# Fitting a minibinder to a DUF2927 protein

The site considered here, on a DUF2927 domain-containing protein from Rhodobacterales, mixes hydrophobic side chains with positive charges and accessible backbone. A binder has to cover the greasy parts while leaving the polar groups either a partner or access to water.

Target sequence: MRIAAALLAACLPGLALAQEFVEANGPMSDDDFYNAVSCGADPGGECRKPLVKWDRLGPIRIAVRQIDDAYLGGKKLRAAAALERAIQALNGADAGFRVVEVDAAADAEIEVFFFDLERGDPIAGTGIEGVDGSPLGGASTRVLFERETGRIRQVAIIFSTTLQIRAYESVMLEELTQAMGLMTDIRNPYYDETSVFSQDTNASTELGEQDIMALKRHYARP

Starting minibinder, 64 residues: MSDVSIEEMILREISKRMKVKASEEIEEGRQKFYGEIDGDRVEVVVPDDLGDDAPVYILFERLQ

A model of the two together, with the target as the first chain:
């Protein structure tokens, strides 16, 4: 009998449906910013989520596993460019990890799907228990991790046809940053144009100064 | 969609084969993609002001 215990953490409905962003006003200290994006803490407050991150030797491998026919043409070209740009941005943060794109048939830890599904539709077709059946946003990141250690085992990033093509660069960067374990957004107008963690905008196509700080802090060796 | 232009048909076929390496916005509403098809360098310019009604335009250019 096989037990797929690693799939349960991503599907906890009660806690996962709580507020997925932290509200604050004005510039945040690095401590408050990091605690918000990494574990959902209000300024000066306690973590609401476990800290999760990659802990593996070698690069984190990403593959585009599926692109439905609805994306053929300009969407596919832009999606590929957006992924390459996001990988360059994350590696350029120099945070202590390296991400590489590999062929779809390879052993990838992060799989990207472009499905002919709309926002609100149940995800279907990943074959990943705990991911299929959950509601899809414009794009969604699903992180599967070991509850006792916080070690990420697998990530699925899923795009919908509802997402407008001009948002591909910013959204891909945001989703891939979440795939590094920084999974909580901030509702704070100060960051609307400068952080990939902004809840209310998709305006940033580059990692902001505190986005980079948070990545470095998250992956700093003790 | 019953109204697929020749340019869109060509862009769909390019997208099946092209390995995209980079892109840039060359002017408002126009994206240029850089990549390769079968080892040859290819550049494609595509309008990206694609609201639901925006037409798709292709400028196919092969570099040797």
């Amino acid at each position: 009998m096989r037990i797929a215990a690693a799939l349960l953490a991503a599907c906890l409905p009660g806690l996962a449906l709580a507020q997925e962003f932290v509200e604050a006003n004005g510039p945040m200290s690095d401590d408050d910013f990091y605690n918000a994006v990494s574990c959902g803490a209000d300024p000066g407050g306690e973590c609401r989520k476990p800290l999760v991150k990659w802990d593996r030797l070698g690069p984190i491998r990403i593959a585009v596993r599926q692109i439905d026919d609805a994306y053929l043409g300009g969407k596919k070209l832009r999606a590929a460019a957006a992924l390459e740009r996001a990988i360059q941005a994350l590696n350029g943060a120099d945070a202590g990890f390296r991400v590489v794109e590999v062929d779809a048939a390879a052993d990838a830890e992060i799989e990207v799907f472009f499905f002919d599904l709309e926002r609100g539709d149940p995800i279907a077709g990943t074959g990943i228990e705990g991911v299929d059946g959950s509601p899809l946003g414009g794009a969604s990141t699903r992180v599967l991790f070991e509850r006792e250690t916080g070690r990420i085992r697998q990530v699925a990033i899923i795009f919908s046809t509802t997402l407008q093509i001009r948002a591909y660069e910013s959204v891909m960067l945001e989703e891939l940053t979440q795939a590094m374990g920084l999974m909580t957004d901030i509702r704070n107008p100060y960051y609307d144009e400068t952080s990939v963690f902004s809840q209310d905008t998709n305006a940033s196509t580059e990692l902001g100064e505190q986005d980079i700080m948070a990545l470095k802090r998250h992956y700093a060796r003790p | 969609m019953s109204d697929v232009s020749i340019e869109e048909m060509i862009l769909r076929e390019i997208s099946k084969r092209m390995k995209v390496k980079a892109s840039e916005e060359i002017e408002e509403g126009r994206q240029k993609f850089y990549g390769e098809i079968d080892g040859d360098r290819v550049e494609v310019v595509v309008p990206d002001d694609l609201g639901d009604d925006a037409p798709v335009y292709i400028l196919f250019e092969r570099l040797q």

All structures and binding outcomes described here are computed, and none has been measured.

At the start, the binder's first helix lies against a target loop. Binder R12 and K16 rest on target L72, and binder L11 on target G73, while binder S15 hydrogen-bonds with target G73 and K76. From the binder's strands, F33 covers target L77, R78 and A81, Q31 meets target R78, and V44 meets target L77. In a binder loop, D48 forms a salt bridge with target R78, and L50 touches target I165.

Each step edits the current lead, meaning the best design so far, and is compared with it. Residues belong to the binder unless marked as the target's.

## Step 1: F33Y

With F33Y, in strand 2, predicted binding is improved. Tyrosine keeps the ring against target L77, R78 and A81 and adds a hydroxyl, which may suit this partly polar patch. Elsewhere, D48 gains a salt bridge with target R166. The variant becomes the current lead.

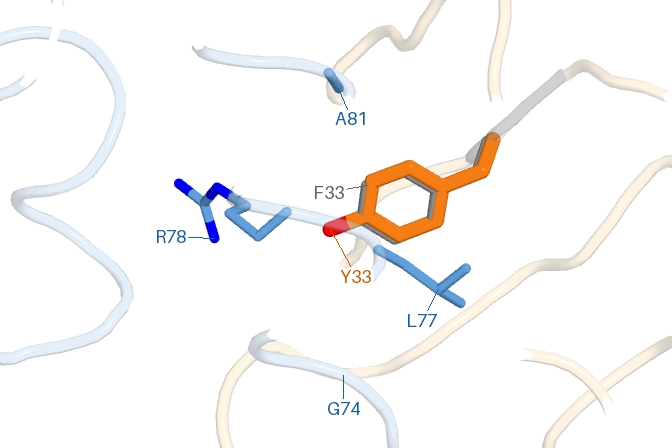
F33Y beside target G74, L77, R78 and A81, with the old side chain gray, the new one orange and target residues blue. Each close-up shows one of several predicted models, with close polar atoms joined by dashes; the text follows the consensus of the predictions, so the two can differ.

## Step 2: R12S, K16R, Q31L

Combining R12S and K16R in helix 1 with Q31L in strand 2 brings a large predicted loss. R12 and K16 lay against target L72, and Q31 against target R78, but the variant cannot be placed reliably. Serine may be too short to cover the leucine, though no edit is isolated. All are dropped.

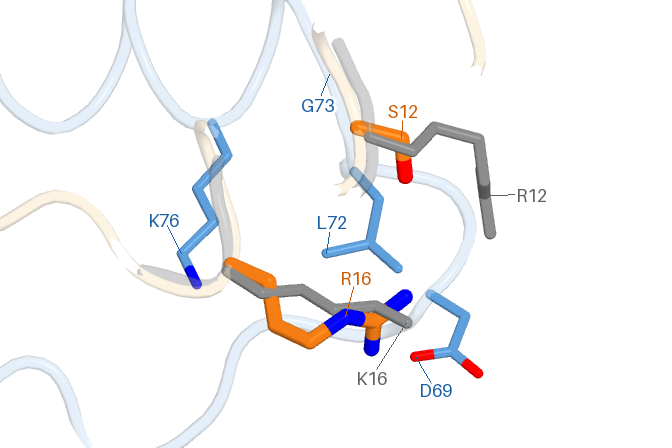
R12S and K16R with target D69, L72, G73 and K76.

## Step 3: V4M, A22S, I26V

V4M alters a loop, A22S and I26V alter strand 1, and computed binding goes up. None of these positions had a steady target contact, and now S22 only grazes target A81, too little to explain the gain. All three edits carry forward.

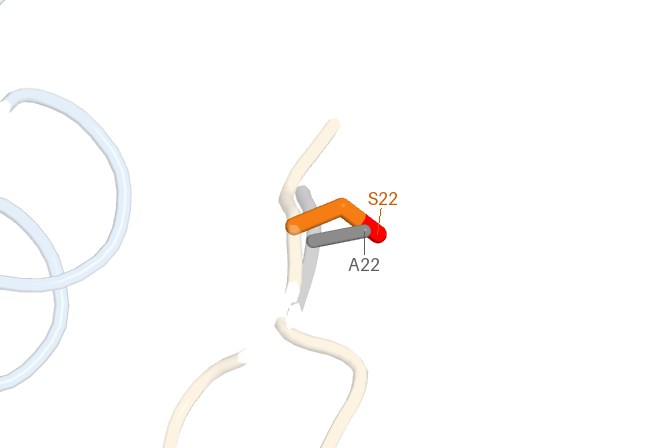
A22S, with no target residue near enough to draw.

## Step 4: M9K

M9K, in helix 1, leaves predicted binding essentially unchanged. Neither methionine nor lysine holds a contact with the target, so the added charge probably has little to act on. The current lead stays.

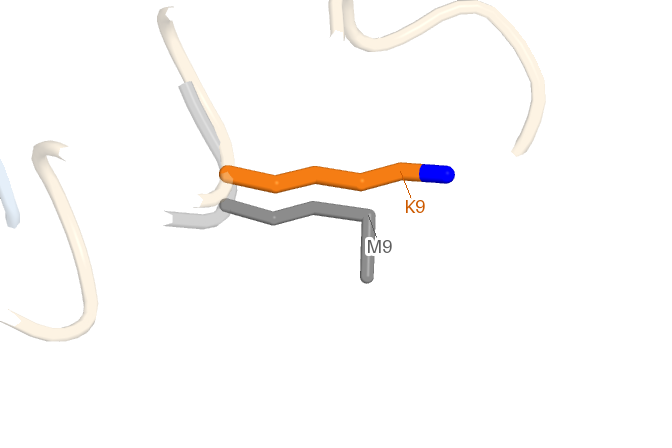
M9K, with no target residue within drawing range.

## Step 5: V44Y

After V44Y, in strand 3, computed binding goes down sharply. Valine only brushed target L77 in the current lead, and the variant has no dependable pose. The much larger tyrosine may not fit this space, so valine remains.

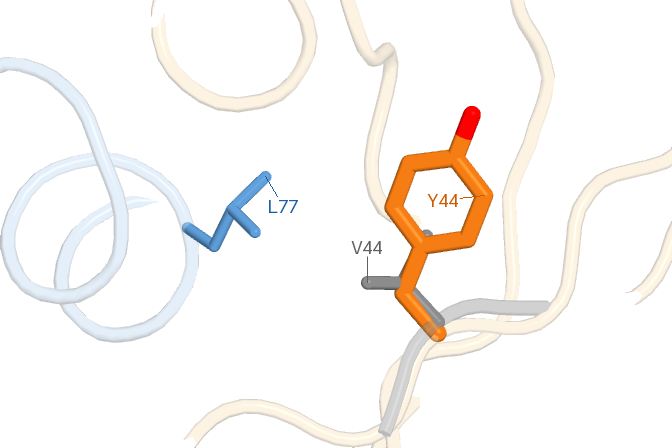
V44Y near target L77, with the variant laid onto the earlier design's pose.

## Step 6: I14V, Q31R, D52P

Together, I14V in helix 1, Q31R in strand 2 and D52P in a loop greatly reduce predicted binding. Of the original residues, only Q31 steadily touched the target, at R78, and the new arrangement is too uncertain to read. Any of the edits could be responsible, perhaps by disturbing the binder's fold. The set is discarded.

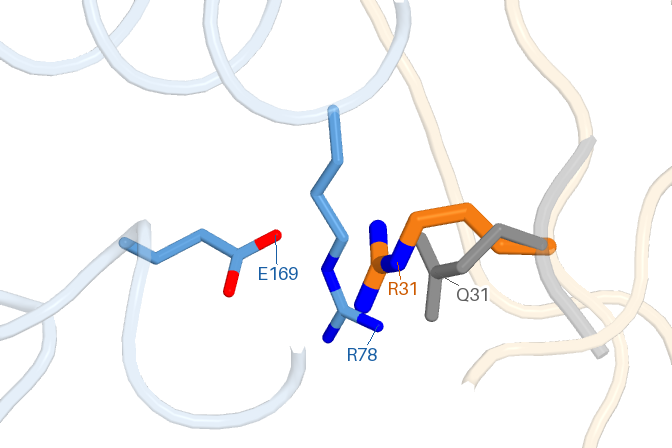
Q31R with target R78 and E169, the variant overlaid on the earlier design's pose.

## Step 7: L59K

L59K, in strand 4, yields a predicted gain. Neither residue engages the target steadily, so contacts do not explain it. Swapping a greasy side chain for a charged one may help indirectly, by better suiting the binder's own surface. K59 joins the current lead.

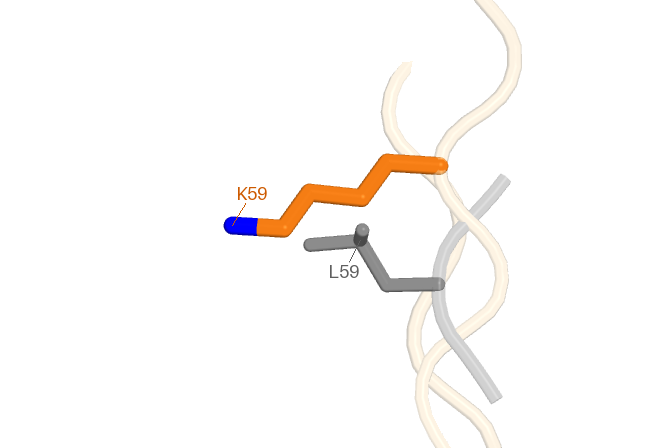
L59K, with the old binder laid onto the new pose and no target residue close enough to show.

## Step 8: Y33S

With Y33S, in strand 2, predicted binding is strongly reduced. Tyrosine spanned target L77, R78 and A81, whereas serine reaches only L77, and the binder shifts. R12 trades its hydrogen bond to the backbone of target D69 for a salt bridge with that residue, and S15 loses its packing against target G73 and L77. S23 now meets target R78, and Q31 target G74. The ring's breadth appears to hold the wider interface in place, and Y33 stays.

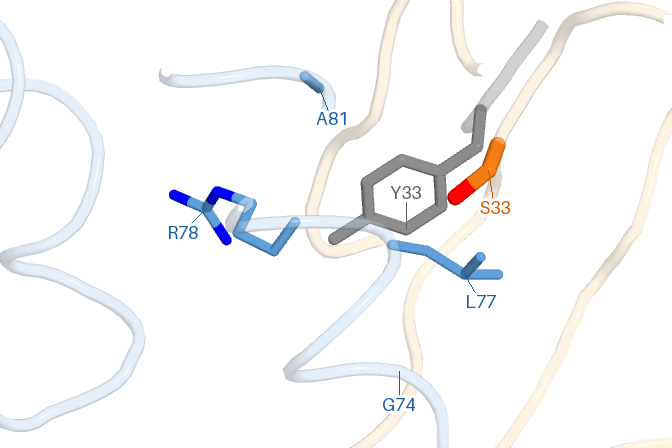
Y33S with target G74, L77, R78 and A81.

## Step 9: L11M, K21L, Y33F

L11M in helix 1, K21L in strand 1 and the reversal Y33F produce a large predicted loss. L11 sat against target G73, K21 skimmed target E84, and Y33 covered its usual patch; no trustworthy pose emerges for their replacements. Undoing step 1 may contribute, but the starting design docked with phenylalanine, so the other edits probably matter too. None is kept.

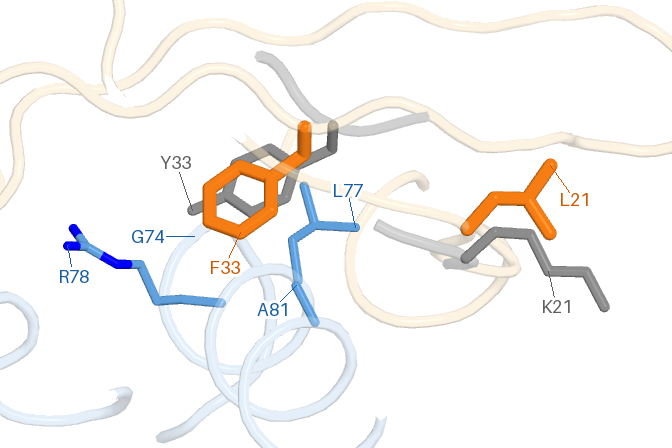
Y33F and K21L with target G74, L77, R78 and A81, the variant placed on the earlier design's pose.

## Step 10: S2K, R30V, Q31R

When the loop edit S2K accompanies R30V and Q31R in strand 2, computed binding goes up. Positions 2 and 30 have no steady target contact before or after. R31 lies against target R78, as glutamine did, but now brings like charges together. Arginines can stack their flat ends, and nearby target E169 may offset the repulsion.

Q31R was also part of the predicted loss in step 6, so its companions or the surrounding sequence evidently matter, and it cannot take sole credit. All three edits enter the current lead.

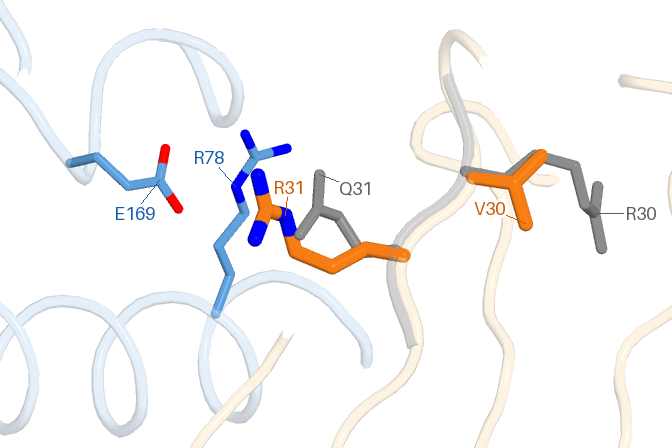
Q31R and R30V with target R78 and E169.

## Step 11: R12Q, Y33M, D48W

R12Q in helix 1, Y33M in strand 2 and D48W in a loop send computed binding far down. Q12 still touches target L72 but loses the hydrogen bond to the backbone of target D69. M33 keeps target R78 and A81 but lets go of L77. W48 rests on target R166 without aspartate's salt bridges to target R78 and R166.

Elsewhere, R31 approaches another positive charge, target R85, while V46 gains contact with target G74 and a backbone hydrogen bond to target R78. The lost polar bonds and leucine cover plausibly outweigh these additions, though their shares are unknown. The current lead stands.

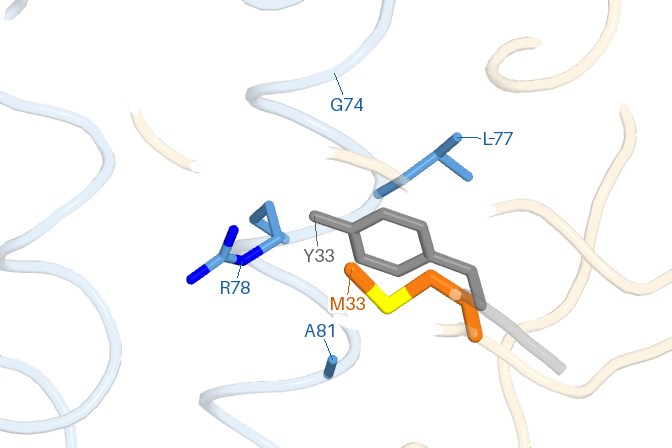
Y33M with target G74, L77, R78 and A81.

## Step 12: V46A, F60I, L63K

With V46A in strand 3, F60I in strand 4 and L63K in a loop, predicted binding is improved. Alanine gives up valine's faint contact with target L77, positions 60 and 63 still make no steady contact, and Y33 no longer rests on target A81. These changes do not account for the gain. The edits are kept as a group.

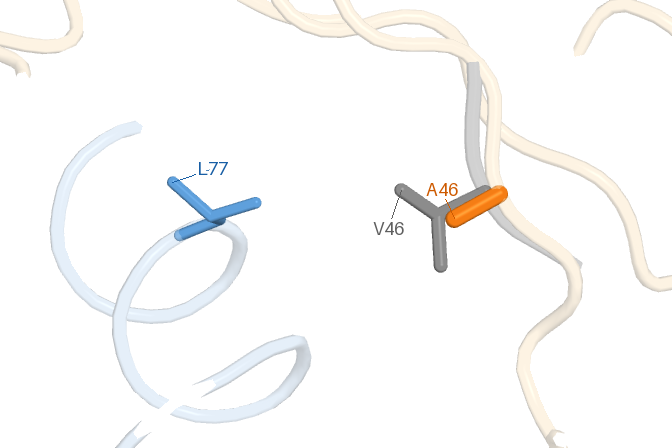
V46A with target L77.

## Step 13: E8Q, M9K, G51P

E8Q and M9K in helix 1, with G51P in a loop, give a predicted loss. None of these positions holds a target contact in either design. L11 gains contact with target G73, while D48 stops packing against target R166. Proline might constrain the loop near D48, but its effect is not isolated. The variant is set aside.

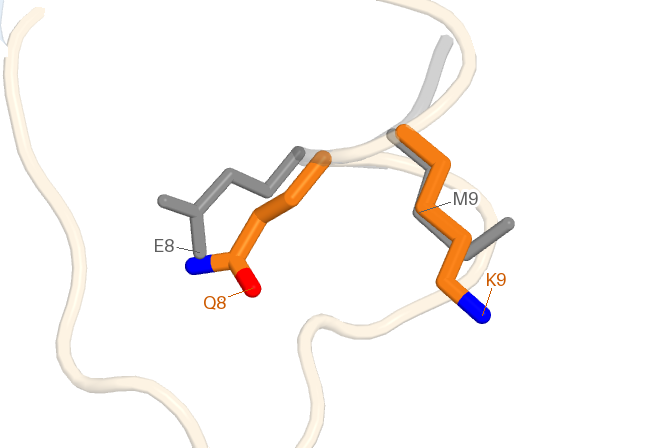
E8Q and M9K, with no target residue near enough to draw.

## Step 14: E8Q, V45I, D49E

After E8Q in helix 1, V45I in strand 3 and D49E in a loop, predicted binding is about the same. The old residues had no steady target contacts, and of the new ones only E49 brushes target R166. R12 gains a salt bridge with target D69 as D48 loses packing against target R166, changes that may cancel. The edits are not adopted.

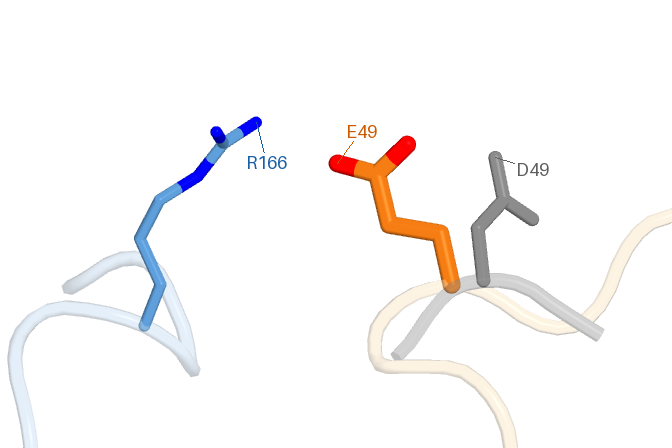
D49E with target R166.

## Step 15: M9K

M9K, tried alone on the updated lead, again leaves computed binding about level. This helix position still makes no steady target contact, which suggests that lysine alone did not cause the loss in step 13. M9 remains.

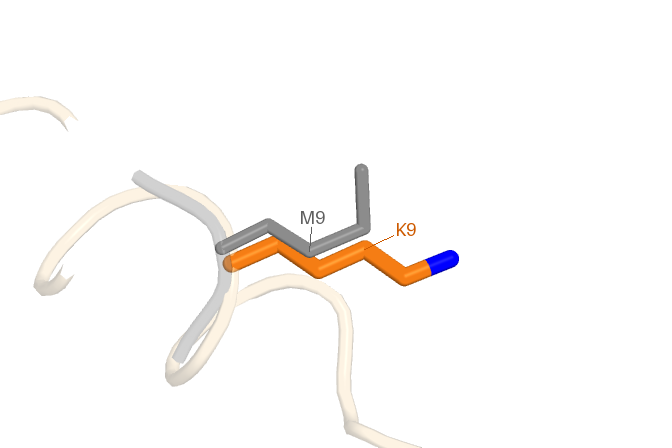
M9K, with no target residue close enough to show.

## Step 16: E27L, D49E, R62E

With E27L in strand 1 and the loop edits D49E and R62E, predicted binding is reduced. Neither the old nor the new residues engage the target steadily, so the contacts offer no explanation. The current lead is retained.

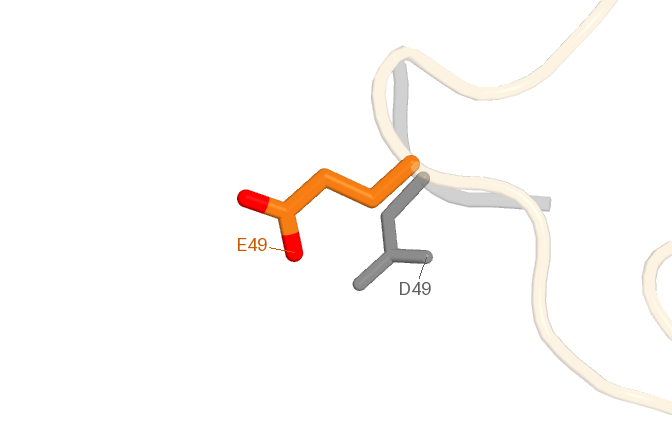
D49E, with no target residue within drawing range.

## The final design

The lead from step 12 is the best overall, with a confidently modelled interface and predicted binding far better than at the start. It carries S2K, V4M, A22S, I26V, R30V, Q31R, F33Y, V46A, L59K, F60I and L63K.

Final sequence: MKDMSIEEMILREISKRMKVKSSEEVEEGVRKYYGEIDGDRVEVVAPDDLGDDAPVYIKIERKQ

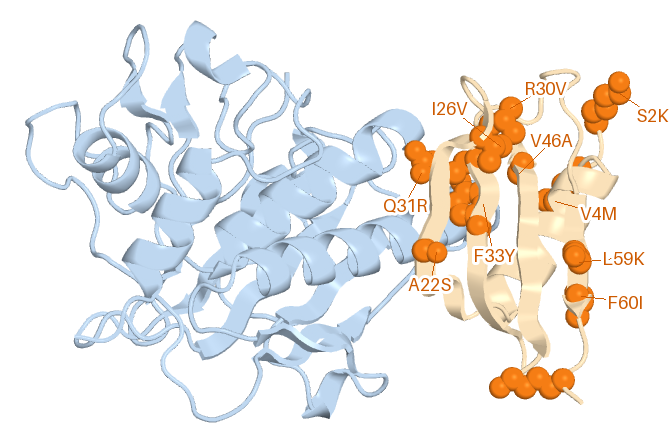
The final complex, with the target pale blue, the binder pale orange and side chains that differ from the start as orange spheres.

## What this target wants from a binder

The predictions favor an aromatic ring at position 33, with tyrosine the best of those tried, lying across target L77 and R78. Hydrophobic M18 also covers target L77, and V20 covers target L77, A80 and A81, although neither was varied. Along the helix, the long side chains of R12 and K16 lie on target L72. R12 hydrogen-bonds to the backbone of target D69, and small, polar S15 bonds with target G73 and K76.

For the charged part of the site, the models favor acidic D48, which pairs with target R78 and R166 and touches target I165. They accept R31 beside target R78, where it also forms a salt bridge with target E169. Positions 12, 16, 31 and 48 were edited only in groups, so these preferences are less certain.

The predictions argue against shrinking position 33 to serine, putting a bulky ring at 44, or stripping charge from 12 and 48 together. Several predicted gains come from edits with little or no target contact, so positions outside the interface also deserve testing.